The starting design is a 68-residue minibinder that lays two helices against a mostly helical patch on a DALR anticodon-binding domain-containing protein from Vulcanisaeta distributa.

Target: MAEAVAVGAIRYSFLSVSPNKPLTFSWDKVLNLRQNSGPFVQYTYVRTNGILEKAGGEIPKLTQIPDSIANEERELILLLGEYPEVIARAAQELRLENIIEYVNRLSLVFNSYYEKYPVLNAEPGIREFRINLVNAVRVVLGNAMDILGIPRLRRM

Starting design: MEIEPFEPLARLYYRLRRESGNTKNLRRGARHFVYAMAGSPIDEDRIRVRIDEATGSVRVSLRDRARR

Here is the predicted structure of the unmutated complex.
Amino acid sequence: MAEAVAVGAIRYSFLSVSPNKPLTFSWDKVLNLRQNSGPFVQYTYVRTNGILEKAGGEIPKLTQIPDSIANEERELILLLGEYPEVIARAAQELRLENIIEYVNRLSLVFNSYYEKYPVLNAEPGIREFRINLVNAVRVVLGNAMDILGIPRLRRM
Amino acid sequence: MEIEPFEPLARLYYRLRRESGNTKNLRRGARHFVYAMAGSPIDEDRIRVRIDEATGSVRVSLRDRARR
Repeated sequence: MAEAVAVGAIRYSFLSVSPNKPLTFSWDKVLNLRQNSGPFVQYTYVRTNGILEKAGGEIPKLTQIPDSIANEERELILLLGEYPEVIARAAQELRLENIIEYVNRLSLVFNSYYEKYPVLNAEPGIREFRINLVNAVRVVLGNAMDILGIPRLRRM
Repeated sequence: MEIEPFEPLARLYYRLRRESGNTKNLRRGARHFVYAMAGSPIDEDRIRVRIDEATGSVRVSLRDRARR
């Protein structure tokens, strides 16, 4: 586990800067669990997977969207929809820093959402929506991490 | 490889894009949304998104692979 966290921290740091710039390395910054680091992204992924495991590992069938959803839920949906264009732009420009910026923003919005709103303890209907949203975040975040070479972790 | 769970989220995505005034390429965006959620086993060109712009209705389905 320590090796995978170190790889994530180092990969994120190198990918965050232009190839021609000197890299100033600081362990305090590259291991920041609150924002803008590989371990922060890895932590976010572990959290999404942990929520789904506590839900029983199955994603409930979502038949309706709740009449009212939180602002953070709106932001997450729009951000998830941006992912294909983020990948297309990175491929066109042959640079991965846009994907780094994307995973940082997705992680920030998701963690803010999770701290404010229950998922597993939400009312029926809302619970199914929120579990499906968490799963969508997990899928997109994991796919982006694979492209970046940032290891998925089971636990932190 | 199921896409049915993602139809409601795609419908929400379409609605939110319209409410924000960001309407360029909405059908393609909704298809890409479903593709991103469904993962790699599903070819993107099998995902059909039908949108009734008058009502805002969104339907998502998989096309038969033999009819590519």

The binder's first helix sets P8, L9, L12, Y13 and L16 against a hydrophobic stretch that includes the target's L62, I65, I77, L78 and F129. Its second helix covers the target's L80, P84, A136 and V140 with H32, F33, A36 and M37. Salt bridges join binder E19 to target R74 and binder R28 to target E85. All structures and effects on binding here are computed, reflecting a prediction model's assessment of the interface and no measurement.

What happens with R28→F, which puts an aromatic ring on the second helix where arginine pairs with the target's E85? The design scores below the start and is set aside. F28 finds no lasting contact, so the likely cost is a salt bridge given up for nothing.

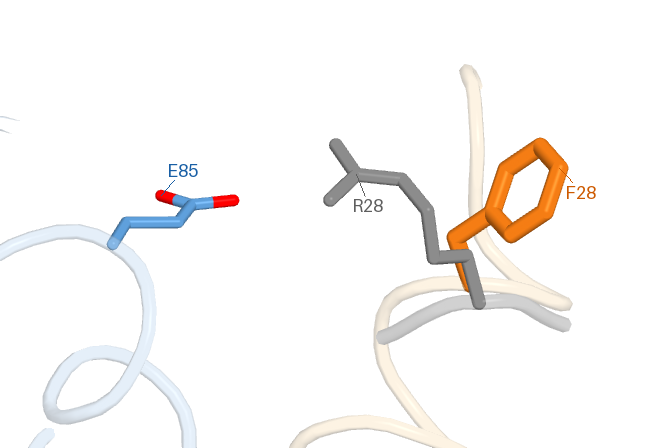
R28→F beside target E85, with the old side chain gray, the new one orange and target residues blue. Here and below, any dashes link polar atoms that lie close in one sampled model; the text counts only contacts that most of the models share.

How about M37→A, trimming the second-helix methionine that rests on the target's L80, A136 and V140? This scores far above the start and becomes the working design. The binder shifts, A37 makes a backbone hydrogen bond to target N135, and binder N25 gains a hydrogen bond to target E85. Methionine's bulk may have kept the helix from settling, despite its hydrophobic contacts.

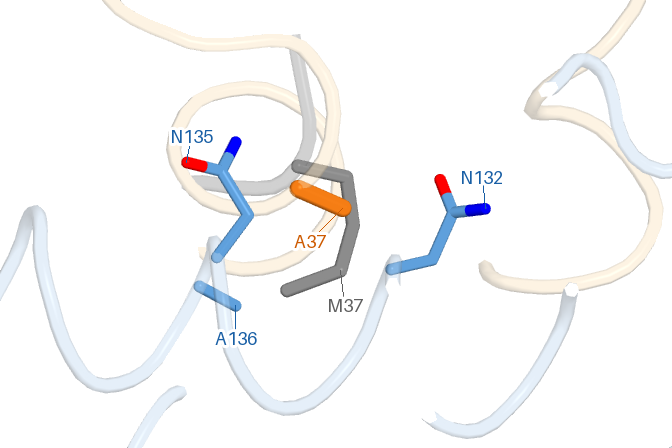
M37→A near target N132, N135 and A136, with the old binder laid onto the new pose.

What of P8→M with A37→W? The binder's P8 touches target I65 from the first helix, and A37 has its backbone bond to N135. The pair lands far below the working design, with no reliable pose. Tryptophan plausibly crowds a spot that favored alanine over methionine, though P8→M could also contribute.

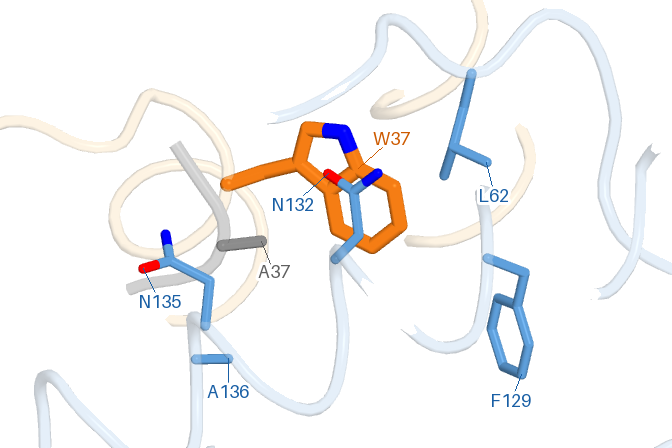
A37→W near target L62, F129, N132, N135 and A136, with the variant laid onto the earlier pose.

Does the second helix take G29→M and A36→H? G29 only grazes target G81, while A36 sits against target A136 and V139 and bonds through its backbone to N135. The score falls far below the working design's, and the binder cannot be placed with confidence. Both replacements add bulk close to the target, so either might obstruct the fit.

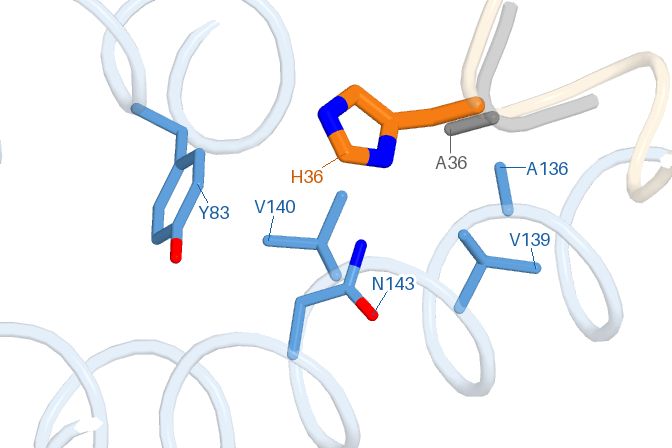
A36→H near target Y83, A136, V139, V140 and N143, with the variant laid onto the earlier pose.

What does H32→Y do to the second helix's contact with target Y83 and P84? It scores far below the working design. Y32 keeps P84 but loses Y83, and neighboring F33 loses target A136. The longer ring seems to fit less well than histidine's.

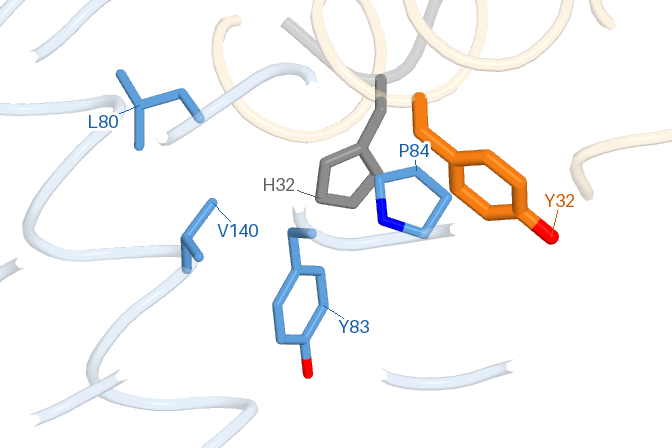
H32→Y among target L80, Y83, P84 and V140.

How do Y13→F and F33→Q fare together? Binder Y13 lies on target I77, L78 and G81, and F33 on I77, L80 and A136. The design comes in below the working design. F13 keeps tyrosine's contacts. Q33 hydrogen-bonds to the I77 backbone and still touches L80 but loses A136, while binder A36 lets go of N135 and V139. A polar amide in a hydrophobic spot is the likelier cause, though neither replacement is tested alone.

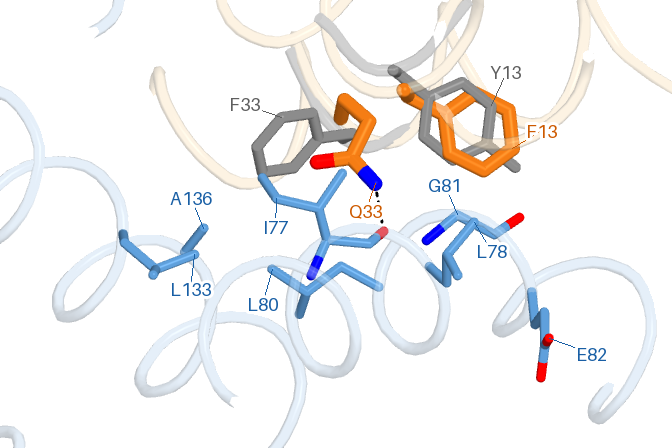
Y13→F and F33→Q near target I77, L78, L80, G81 and A136.

And N25→K, in the loop between the helices, where asparagine hydrogen-bonds to target E85? The result is far below the working design, and no dependable pose emerges. Lysine could in principle pair with glutamate, so the short amide may suit this loop's geometry better, but the contacts cannot say.

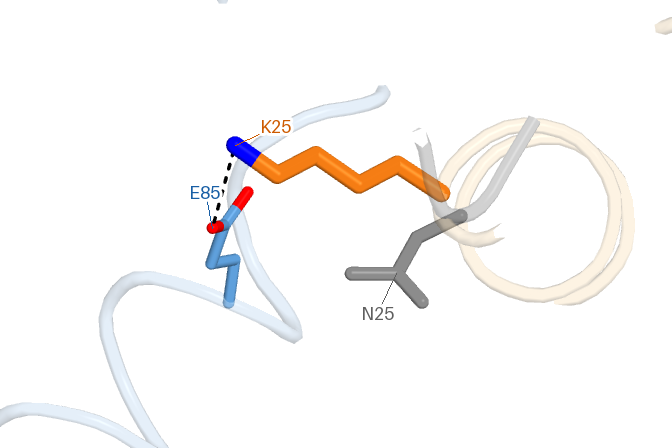
N25→K beside target E85.

What comes of P5→A with N22→D? Binder P5 touches target K61 from the start of the first helix, and loop residue N22 has no regular partner. This design scores above the working design and takes its place, carrying both replacements forward. Neither new residue holds a target contact, so the interface does not explain the gain.

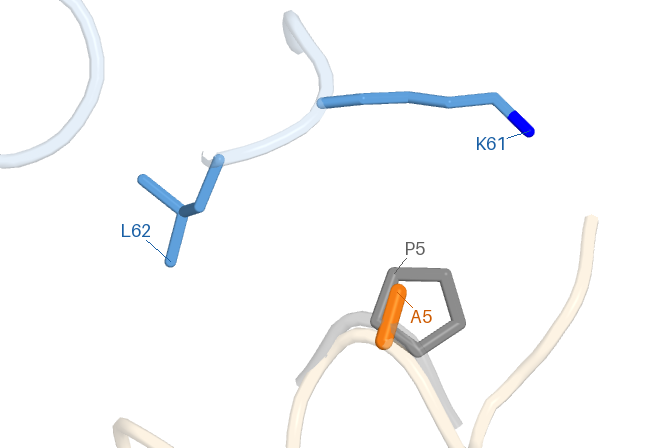
P5→A near target K61 and L62.

Where do H32→S and S40→M lead, replacing the histidine on target Y83 and P84 and a loop serine with no steady contact? They score far below the working design. S32 hydrogen-bonds to the target's L80 backbone and keeps P84 but loses Y83, while M40 only brushes V139. As with tyrosine, the lost Y83 contact may matter, although S40→M clouds the comparison.

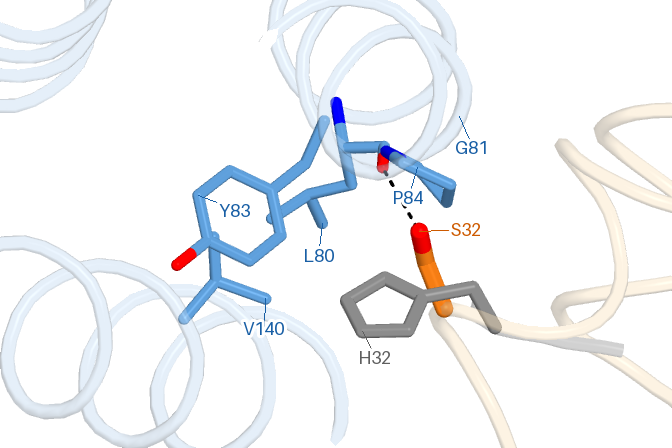
H32→S among target L80, G81, Y83, P84 and V140.

What about A36→V alone, at the alanine that meets target N135, A136 and V139? Its score is far below the working design's. V36 touches V139 and V140 but gives up A136 and the backbone bond to N135. The branched side chain probably holds the helix away from the target, and it is also a poorer helix former.

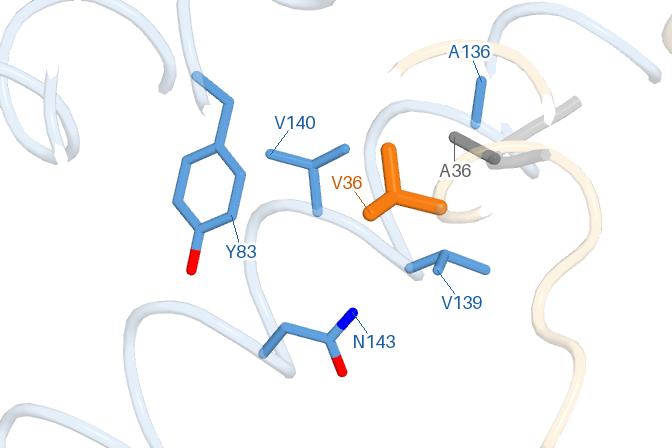
A36→V among target Y83, A136, V139, V140 and N143.

Does A54→E, at a binder loop position with no steady target contact, make a difference? It scores about level with the working design and is not kept. E54 also stays clear of the target, which probably explains the indifference. The salt bridge from binder E19 to target R74 reappears without a clear gain.

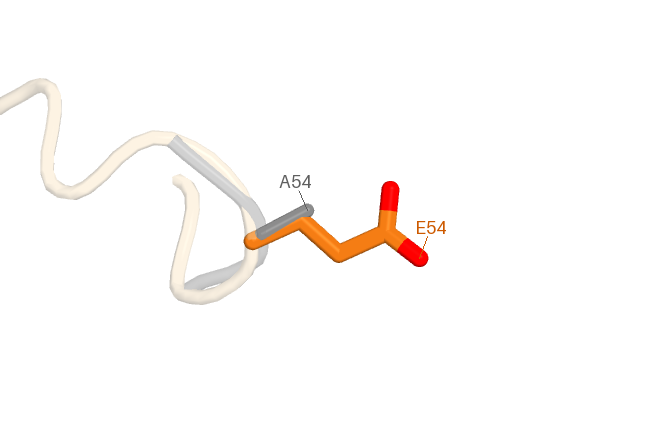
A54→E, with no target residue close enough to draw.

How does R17→Y play out, where the first helix's arginine leans on target L78? The design drops far below the working design and has no trustworthy pose. A rigid ring may be unable to lie along the leucine as arginine's flexible chain does.

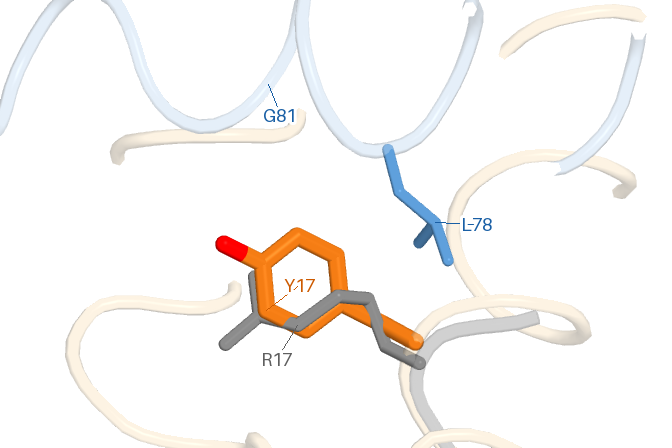
R17→Y near target L78 and G81.

What if A36→N puts a polar side chain at the alanine facing target N135, A136 and V139? This scores far below the working design. The binder moves, N36 touches Y83 in place of those partners, and binder N25 loses target E85. With both valine and asparagine faring poorly, size looks like the shared problem.

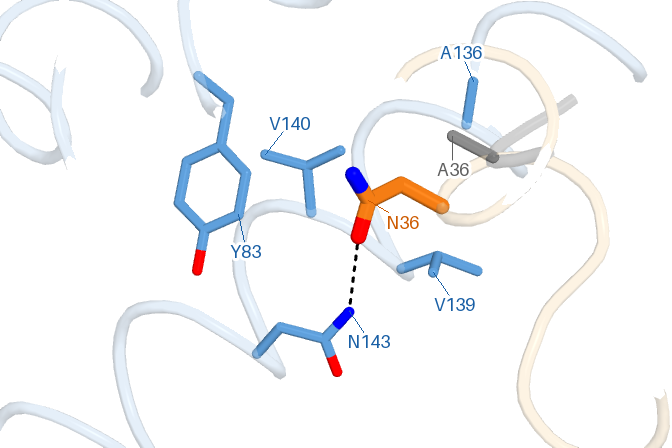
A36→N among target Y83, A136, V139, V140 and N143.

Is the picture different when A36→V comes with E4→S, at a first-helix glutamate with no regular target partner? The combination ends up far below the working design. S4 makes no lasting contact, and V36 again trades N135 and A136 for V140. Valine alone already brought a large drop, so it is the probable cause.

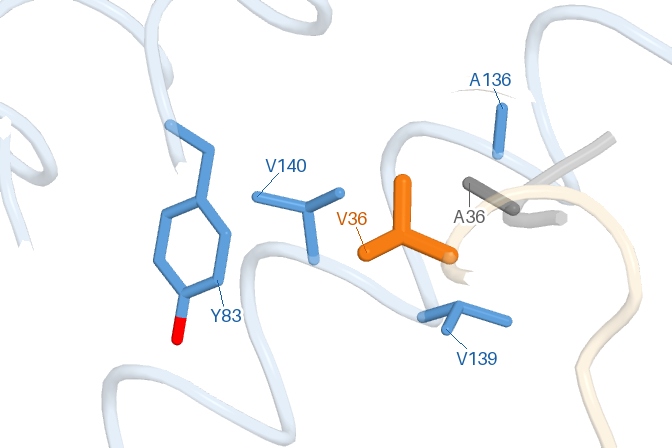
A36→V beside target Y83, A136, V139 and V140.

What follows from E44→L and E53→P, both at binder loop positions without steady target contacts? The pair scores above the working design, and both replacements are kept. Neither new residue engages the target, but the pose shifts: binder M1 reaches target I59 and P8 gains L62 and T63, while L9 leaves I65 and N25 leaves E85. An indirect effect on the binder's shape is possible, and the credit cannot be divided.

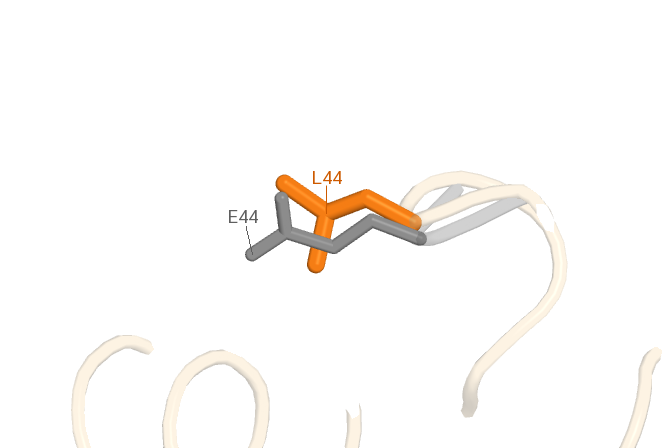
E44→L, with the old binder laid onto the new pose and no target residue close enough to draw.

What is the effect of A38→P with R67→L? Binder A38, on the second helix, only skims target V139, and R67 in the tail has no steady partner. The design scores far below the working design, leaving the pose uncertain. Proline lacks the backbone NH that a helix needs and may distort this one, though R67→L cannot be excluded.

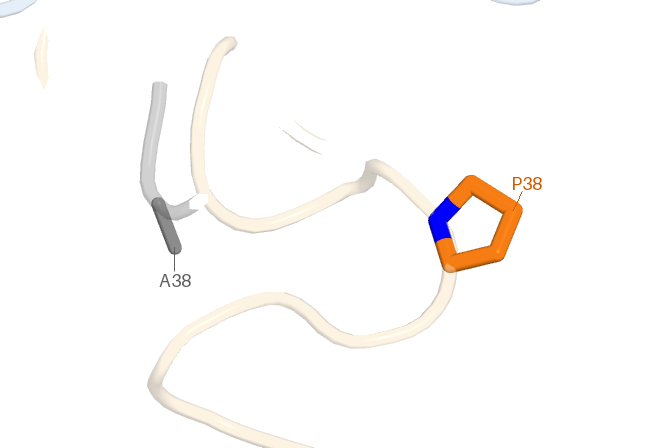
A38→P, with the variant laid onto the earlier pose and no target residue close enough to draw.

The best design overall carries P5→A, N22→D, M37→A, E44→L and E53→P. It scores far above the start, with a confidently predicted interface.

Final design: MEIEAFEPLARLYYRLRRESGDTKNLRRGARHFVYAAAGSPIDLDRIRVRIDPATGSVRVSLRDRARR

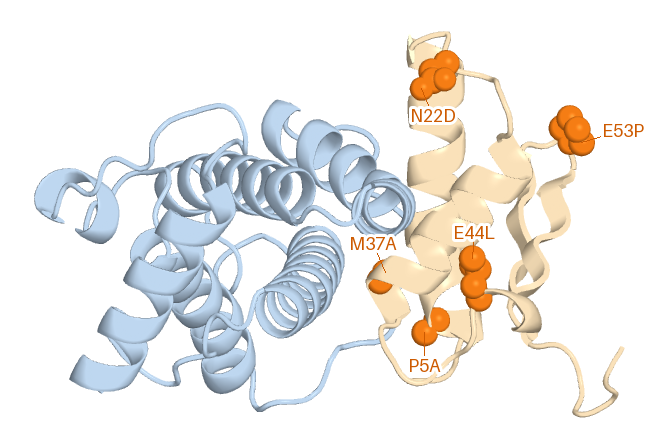
The final complex, with the target pale blue, the binder pale orange and side chains that differ from the start as orange spheres.

The predictions favor a binder whose first helix covers the target's hydrophobic strip, with P8, L9, L12, Y13 and L16 spread over L62, I65, I69, I77, L78 and F129. On the second helix, they favor histidine at 32 against target P84 and, less certainly, phenylalanine at 33 against I77 and L80. At the edges, binder R28 pairs with target E85, R17 lies on L78, and E19 meets R74. Binder N25 is preferred over lysine, although its bond to E85 is absent from the final pose.

Above all, the predictions favor small side chains at binder positions 36 and 37, where alanine appears to let the helix sit close. They argue against bulk there, against aromatic rings in place of R17 or R28, and probably against proline in the second helix.